# Substitutions in a minibinder against flagellar FliJ

The target was the flagellar FliJ protein from a Tissierellia bacterium.

Target sequence: MFKFRLQRILNHKEDIEKQKKEIFGALTIKLTEEEDILQAIEEERFITIKKSNIEKSTGNIVKLKYYDNYLKMLKERIERQTDVIERLKVEVEIAKLDMLDAVKETKAFEKIKEKDYEKYLYEEKKNEEKLIDSIVTFNTSTRDED

Starting binder sequence: GGGGSSEEEREQREQDRLEYLYLAAGYREIAAKYRAAARRLARILRTARHLTPAERREIIRLQILAQLRARQHEQTARLMDRLA

Predicted starting complex, target first:
């Protein structure tokens, strides 16, 4: 007998919650992937610096120029990757906030449903009391006819 | 008897009021976090050296979205205050 008038909205909020959780998860994975790429570039730069330092003792000017140019390229890649990661961190935070908001909205509608159900039970109790009173009156009247 | 029922009704209304105030505080906290995200995006637009035009447009879109979400949450918080 109890029917929650906003049940379709609650169901929709639950679907949105699932969607937002999936988006947050996907962006978190992507952030991890981009951070791994940055770490790999930073490791390559570290190794390249070590190789360049060794080559300084040999005096090979051609190789030293190669390492200098390569280190400049790696520095630029690190800067670009850092910019990507900074933006992605904000996207992850927004997705997390969206997910938390969807969870709170679902809980808010669940609370409204609980209050509506309590009101329904209260009204059913009052109607039952009226029905019982009617039965007692009817039974008293019919017993006197014999 | 009637005093007990009236006392239970007052306690329930006060519990409901506190729940609405708790919700309002939560929505304001989330709004502040969306505003902080928008400020971070604004800083990225000013300071990043390697943004394509497409990346700039996406950051601006995200900034606008975060600001809109913050305003929406503040409005919801005010509604919760009124229900309390």
């Amino acid at each position: 007998m109890f029917k929650f008038r906003l049940q379709r909205i609650l169901n929709h909020k639950e679907d949105i919650e699932k969607q937002k959780k999936e988006i947050f998860g996907a962006l978190t994975i992507k952030l991890t992937e981009e951070e791994d790429i940055l770490q790999a570039i930073e490791e390559e730069r570290f190794i390249t610096i070590k190789k360049s330092n060794i080559e300084k003792s040999t005096g090979n000017i051609v190789k030293l120029k190669y390492y200098d140019n390569y280190l400049k390229m790696l520095k630029e890649r690190i800067e670009r990757q850092t910019d990507v990661i900074e933006r992605l961190k904000v996207e992850v935070e927004i997705a997390k906030l969206d997910m938390l908001d969807a969870v709170k909205e679902t809980k808010a509608f669940e609370k409204i449903k609980e209050k509506d159900y309590e009101k329904y039970l209260y009204e059913e109790k009052k109607n039952e009391e009226k029905l019982i009173d009617s039965i007692v009156t009817f039974n008293t009247s019919t017993r006197d006819e014999d | 008897g009637g005093g007990g029922s009236s006392e239970e009704e007052r306690e329930q209304r006060e519990q409901d009021r506190l729940e609405y105030l708790y919700l309002a505080a939560g929505y304001r906290e989330i709004a502040a976090k969306y505003r902080a995200a928008a400020r971070r995006l604004a800083r990225i637009l000013r300071t990043a050296r390697h943004l394509t035009p497409a990346e700039r447009r996406e950051i601006i879109r995200l900034q606008i979205l975060a600001q809109l979400r913050a305003r929406q949450h503040e409005q919801t918080a005010r509604l919760m205050d009124r229900l309390a």

All structures and binding outcomes below came from computation, and none was measured experimentally.

## 1. E19A, Y27F, A48L and H50A

With E19A, Y27F, A48L and H50A together, predicted affinity fell sharply from that of the starting design. Binder Glu19 had formed a salt bridge with target Lys111, and loop residue His50 had hydrogen-bonded to target Glu79 and rested against Arg80. Binder Tyr27 and Ala48 had only grazed the target. Alanine cannot make those polar contacts, but the variant had no reliable pose and no single cause could be identified.

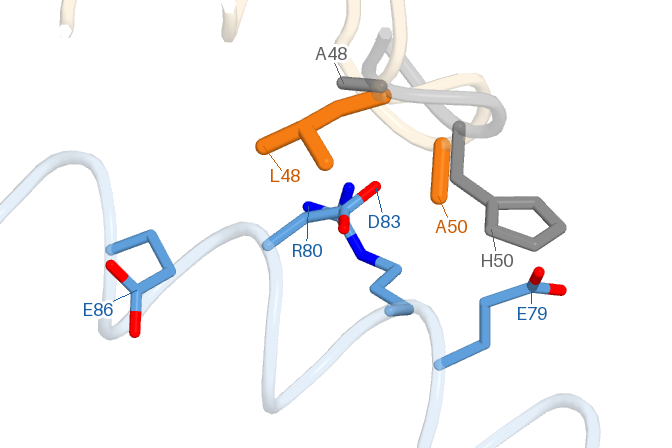
H50A and A48L near target Glu79, Arg80, Asp83 and Glu86, with old side chains gray, new ones orange and target residues blue. Each close-up shows one of several predicted models, with close polar atoms joined by dashes; the text counts only contacts that most of the models share.

## 2. L62N

L62N was predicted to be harmless. In the binder's second helix, Leu62 had packed against target Glu91, and asparagine hydrogen-bonded to it instead. Binder His50 meanwhile lost its hydrogen bond to target Glu79, so gain and loss may have cancelled. The starting design remained the current lead.

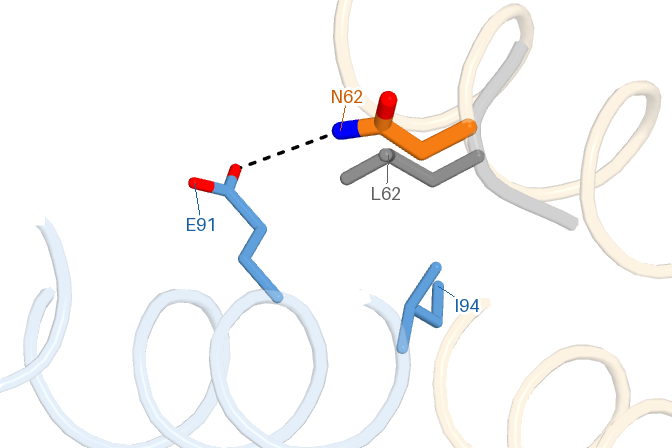
L62N with target Glu91 and Ile94.

## 3. A66F

A66F made the modelled interaction much weaker. Ala66, in the binder's second helix, had lightly touched target Ile94, and the variant could not be placed with confidence. The phenyl ring probably needed more room than the helices allowed.

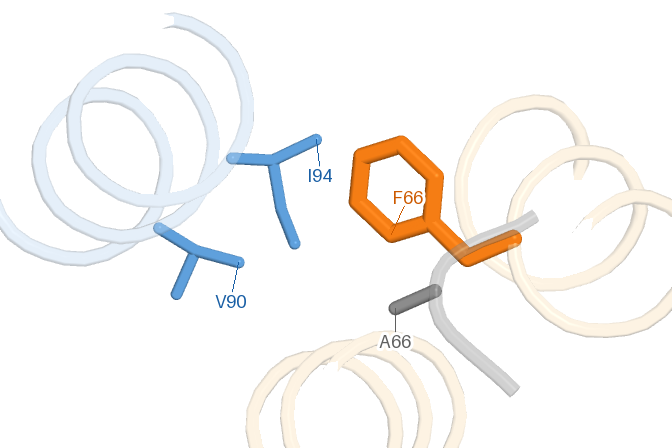
A66F with target Val90 and Ile94.

## 4. R69K

R69K left computed binding about level and was not retained. Binder Arg69 had formed a salt bridge with target Asp98 while lying near the like-charged Lys20. The shorter lysine only brushed target Asp98 and Asp101, although a new salt bridge between binder Glu55 and target Arg87 may have compensated.

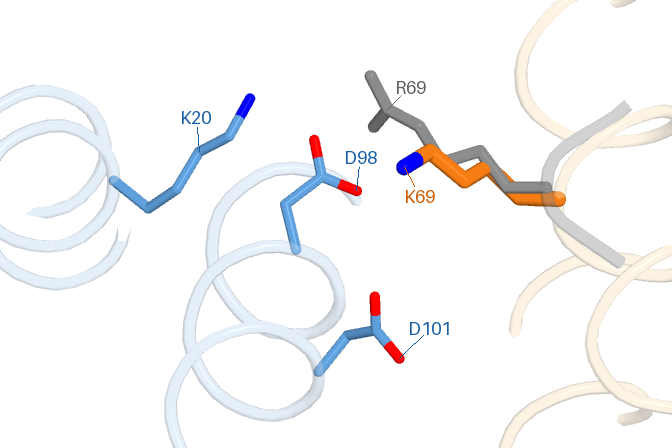
R69K with target Lys20, Asp98 and Asp101.

## 5. E19W

Predicted affinity rose with E19W, and this variant became the current lead. The first-helix salt bridge to target Lys111 was lost, and tryptophan found no lasting contact. Elsewhere, binder His50 gained a backbone hydrogen bond with target Arg80. Any benefit therefore seemed indirect, perhaps from a shift in how the binder sat.

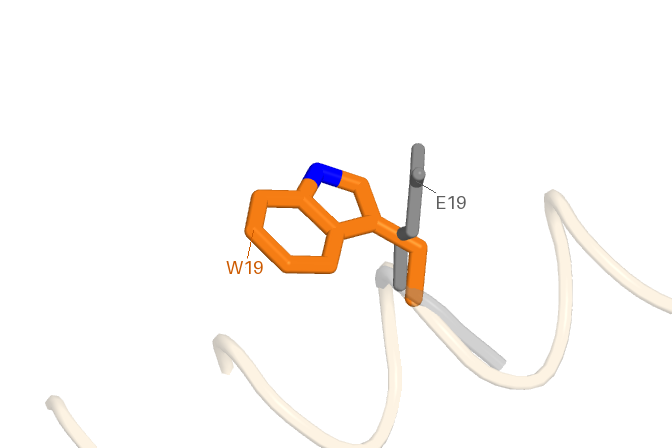
E19W, with the old binder laid onto the new pose and no target residue near enough to draw.

## 6. I44Y

I44Y was predicted to be very harmful. Ile44, in the binder's first helix, had lain against target Glu86 and Arg87, whose side-chain stems offer nonpolar surface. No dependable pose emerged with tyrosine, suggesting that the longer ring did not fit.

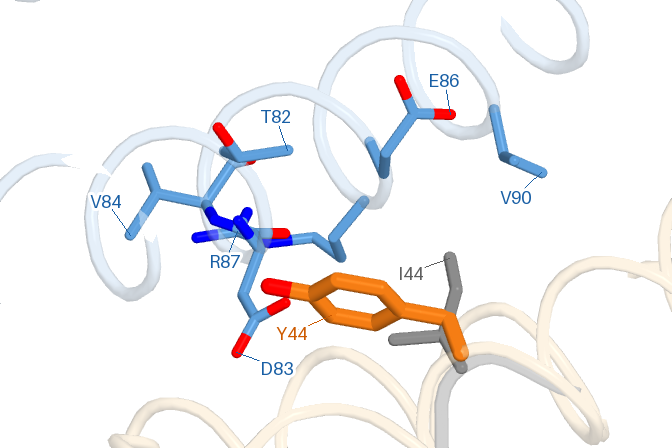
I44Y laid onto the earlier design's pose, with target Thr82, Asp83, Val84, Glu86, Arg87 and Val90.

## 7. R28Y

Computed binding went down steeply with R28Y. Neither side chain at this first-helix position touched the target consistently, and binder Arg49 even gained a salt bridge with target Glu79. The contacts did not explain the loss.

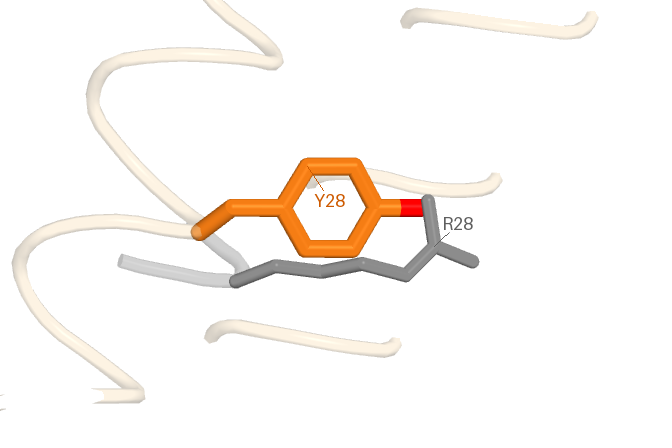
R28Y, with no target residue near enough to draw.

## 8. E7P

E7P made no appreciable difference to predicted affinity and was not kept. Neither residue engaged the target. Position 7 lies at the start of the binder's first helix, where proline is generally easier to accommodate than in the middle.

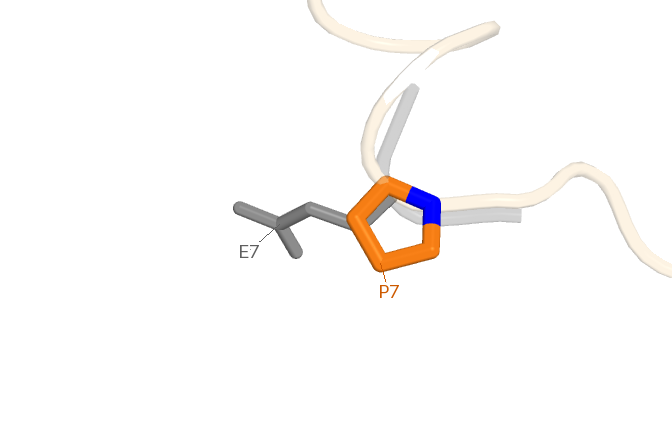
E7P, with the old binder laid onto the new pose and no target residue near enough to draw.

## 9. Y27R, Y34R, H50D and E55D

The variant carrying Y27R, Y34R, H50D and E55D was far inferior by the score. Binder Tyr34 had packed against target Leu97 and hydrogen-bonded to Asp98, while binder Tyr27 had skimmed target Lys104. Binder His50 had engaged target Glu79, Arg80 and Asp83, and binder Glu55 had paired with that arginine. No credible pose remained. Losing the Tyr34 ring or placing aspartate beside the target's acids could have contributed, but these effects were not separated.

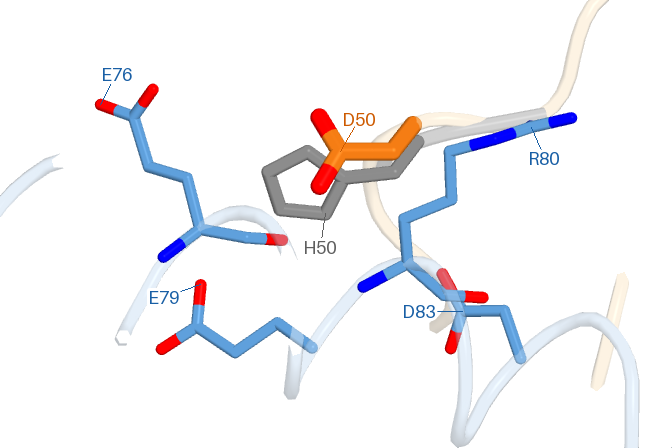
H50D laid onto the earlier design's pose, with target Glu76, Glu79, Arg80 and Asp83.

## 10. A37F

The modelled interaction became far weaker with A37F. The methyl group of Ala37, in the binder's first helix, had sat against target Ile94, and phenylalanine left the pose uncertain. As at position 66, a large ring probably obstructed close packing.

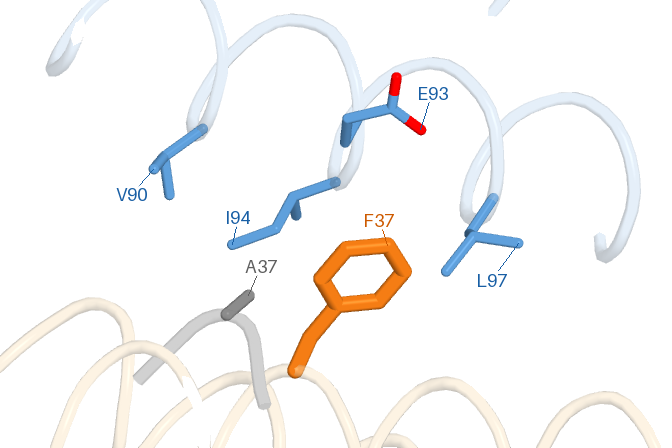
A37F with target Val90, Glu93, Ile94 and Leu97.

## 11. R69Q

R69Q was predicted to be harmless, and the current lead stood. Glutamine made no persistent contact, giving up both the salt bridge to target Asp98 and the unfavorable approach to target Lys20. Together with R69K, this suggested that the arginine offered little net benefit.

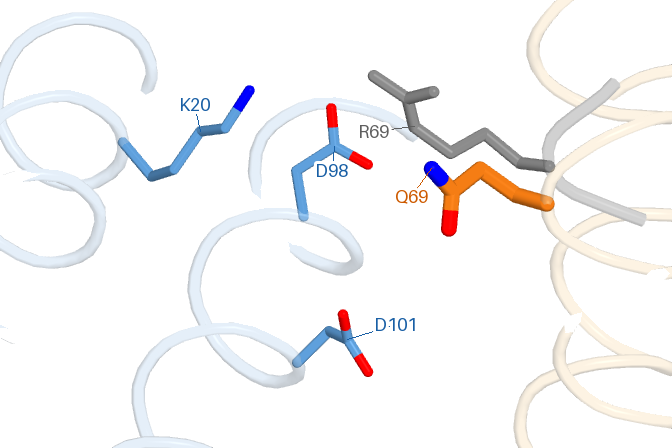
R69Q with target Lys20, Asp98 and Asp101.

## 12. L41V, E58Y, L62Y and A66L

Combining L41V, E58Y, L62Y and A66L sent computed binding far down. Binder Leu41 had covered target Val90, binder Glu58 and Leu62 had lain by target Glu91, and binder Ala66 had just reached target Ile94. The variant lacked a trustworthy pose. Added bulk along the second helix may have outweighed any relief of repulsion at Glu58, though no substitution was isolated.

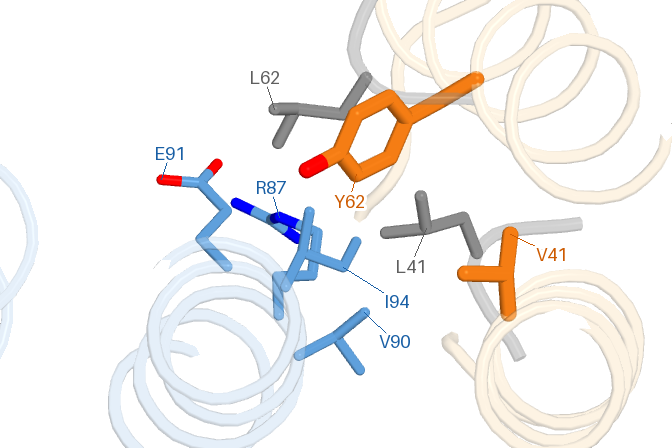
L62Y and L41V with target Arg87, Val90, Glu91 and Ile94.

## 13. Y34H

Y34H caused a large fall in predicted affinity. Histidine still packed against target Leu97 but lost the hydrogen bonds that binder Tyr34 had made to the side chain and backbone of target Asp98. New packing of binder Trp19 against target Ala108 and Lys111 did not make up for it. The reach of the tyrosine hydroxyl therefore appeared important.

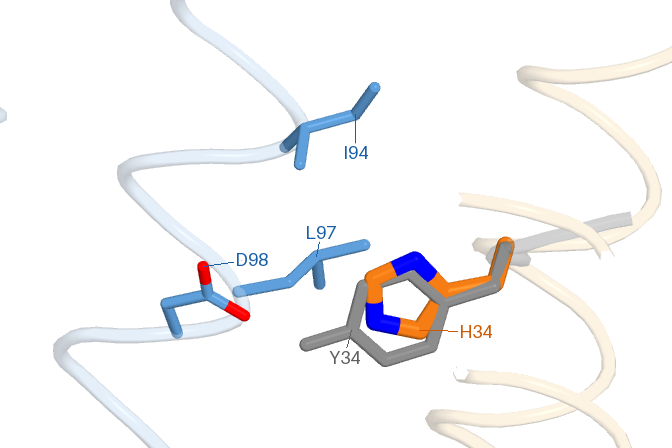
Y34H with target Ile94, Leu97 and Asp98.

## 14. K33M, A37L, A48V and T52S

Together, K33M, A37L, A48V and T52S were predicted to be strongly harmful. Binder Lys33, Ala37 and Ala48 had rested on target Leu97, Ile94 and Asp83, respectively, and binder Thr52 had grazed target Arg80. The complex could not be modelled confidently. Crowding at position 37 would agree with A37F, but the other substitutions could also have been responsible.

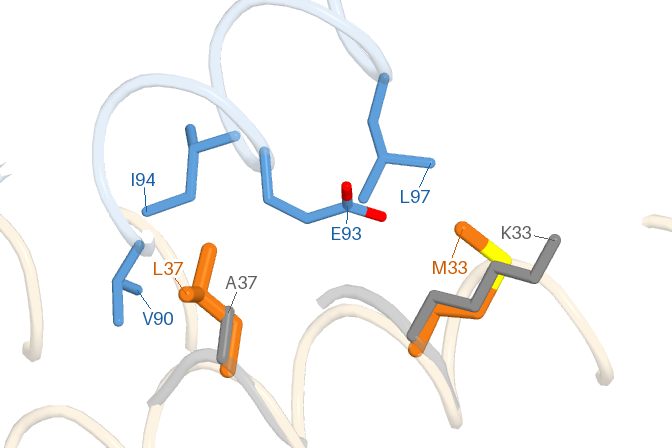
A37L and K33M laid onto the earlier design's pose, with target Val90, Glu93, Ile94 and Leu97.

## 15. L41H

L41H weakened the modelled interaction greatly. Leu41, in the binder's first helix, had made a hydrophobic contact with target Val90, and histidine yielded no convincing pose. A flat, polar ring was probably a poor substitute against this aliphatic surface.

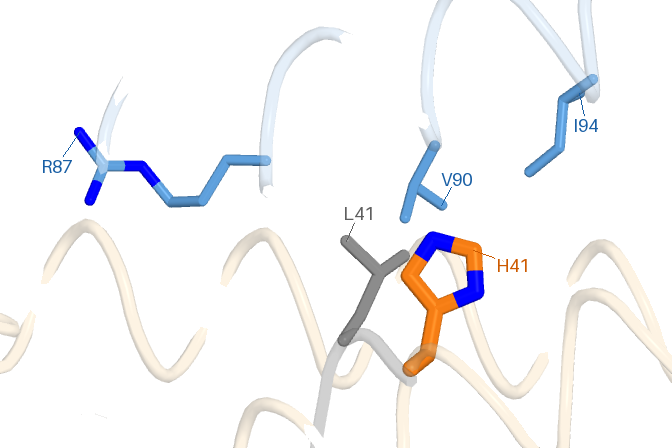
L41H with target Arg87, Val90 and Ile94.

## 16. I59T

Computed binding went up with I59T, which joined E19W in the current lead. Ile59, in the binder's second helix, had packed against target Arg87. Threonine kept that packing and added a hydrogen bond to the same residue. Its branched shape and hydroxyl plausibly suited arginine's combination of nonpolar stem and polar tip.

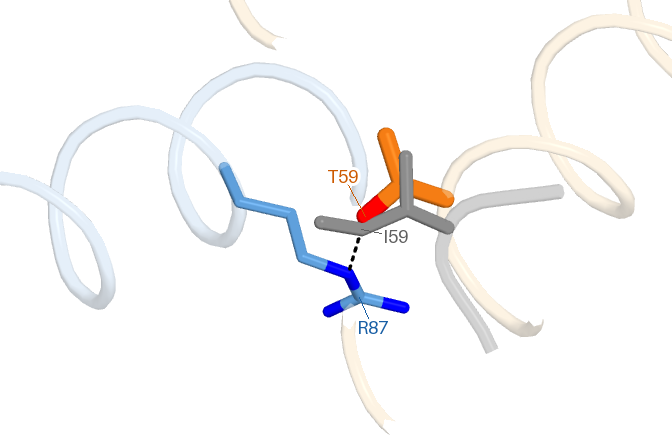
I59T with target Arg87.

## 17. Y27F, R49G, L62I and R69H

The variant with Y27F, R49G, L62I and R69H was inferior by the score. Binder Phe27 remained at the margin of the interface, and Gly49 preserved the backbone hydrogen bond to target Asp83. Binder Ile62 kept leucine's contact with target Glu91 but not with Ile94, and binder His69 lost the salt bridge to target Asp98. Since earlier replacements of Arg69 had been tolerated, reduced packing was a plausible but unproven cause.

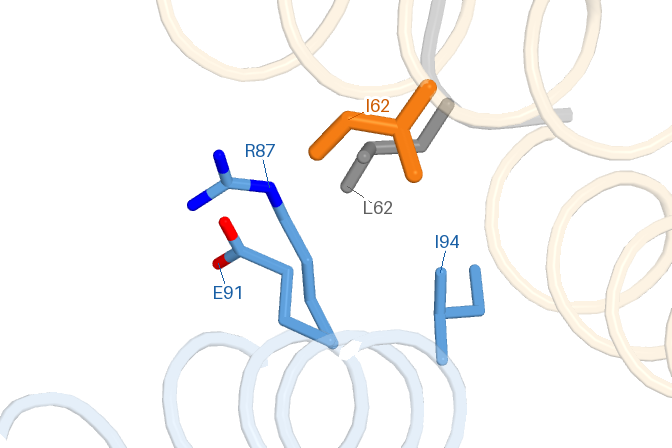
L62I with target Arg87, Glu91 and Ile94.

## 18. K33R

Predicted affinity was essentially unchanged by K33R, so it was not adopted. Like lysine, this first-helix arginine packed against target Leu97. It added a salt bridge with target Glu93 but also approached target Lys96, and attraction and repulsion may have balanced.

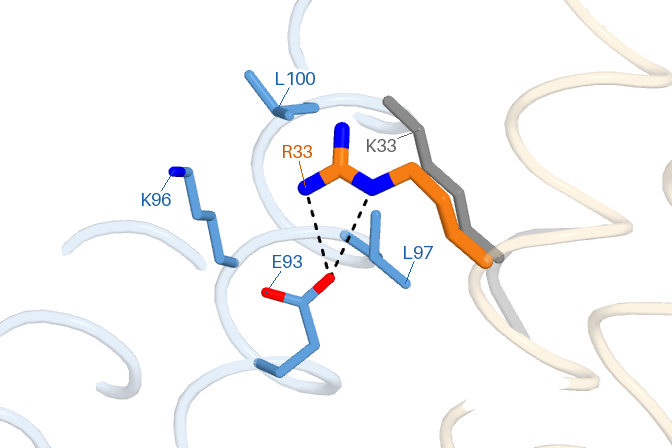
K33R with target Glu93, Lys96, Leu97 and Leu100.

## 19. L23D, K33R, A48K and L65Y

With L23D, K33R, A48K and L65Y, the modelled interaction got stronger, and all four were carried forward. Binder Leu23 and Leu65 had made no regular target contact. Now binder Asp23 formed a salt bridge with target Lys104, while binder Tyr65 packed against target Ile94 and Asp98 and hydrogen-bonded to the latter. Binder Lys48 rested on target Asp83 as alanine had, and Arg33 repeated its contacts from the previous variant.

Elsewhere, binder His50 gained packing against target Asp83, and binder Arg69 gained a salt bridge with target Asp101. Because K33R alone had been neutral, the new contacts at positions 23 and 65 were likelier contributors, although neither was tested separately.

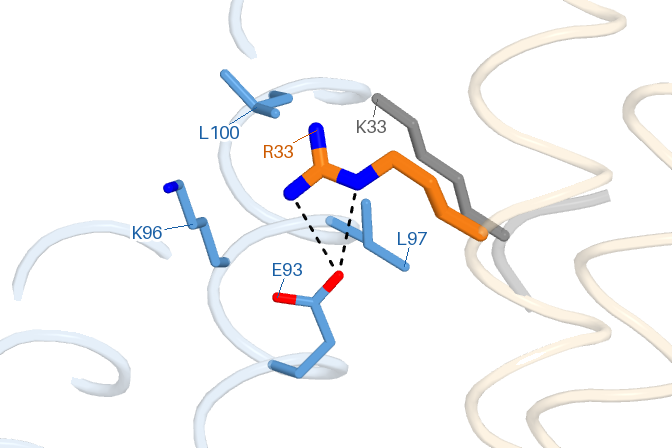
K33R, as part of the combined variant, with target Glu93, Lys96, Leu97 and Leu100.

## Final design and target preferences

The best design carried E19W, L23D, K33R, A48K, I59T and L65Y. It had a confidently modelled interface and far higher predicted affinity than the starting design.

Final binder sequence: GGGGSSEEEREQREQDRLWYLYDAAGYREIAARYRAAARRLARILRTKRHLTPAERRETIRLQIYAQLRARQHEQTARLMDRLA

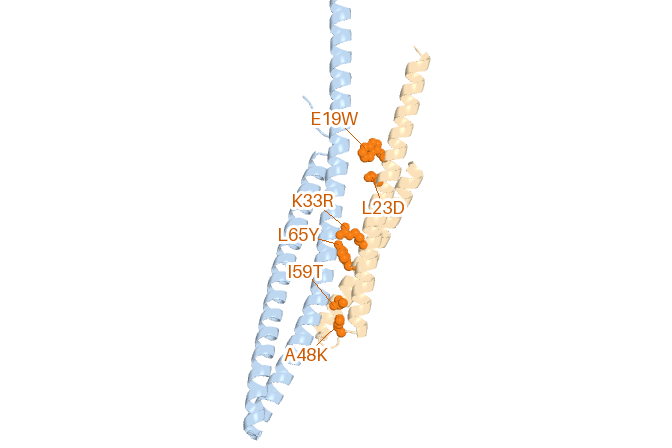
The whole final complex, with the target pale blue, the binder pale orange and side chains that differ from the start as orange spheres.

The predictions favored close packing along the target's helical strip of Val90, Ile94 and Leu97. On the binder, this meant alanine at 37 and 66, leucine at 41, and isoleucine at 44 against target Glu86 and Arg87. They also favored side chains that both packed and hydrogen-bonded: binder Tyr34 at target Leu97 and Asp98, binder Thr59 at target Arg87 and, less certainly, binder Tyr65 at target Ile94 and Asp98.

Polar contacts flanked this core. At one end, binder His50 and Glu55 engaged the target around Arg80 and Asp83, and at the other, binder His73 and Asp23 met target Asp101 and Lys104. Their individual worth was not established. Binder positions 33, 62 and 69 tolerated some polar replacements, and gaining or losing a salt bridge was a poor guide to predicted affinity.

The predictions argued against bulky rings at binder positions 37, 44 and 66, and against histidine at 34 or 41. For reasons the contacts did not reveal, they also disfavored tyrosine at 28 and favored tryptophan at 19.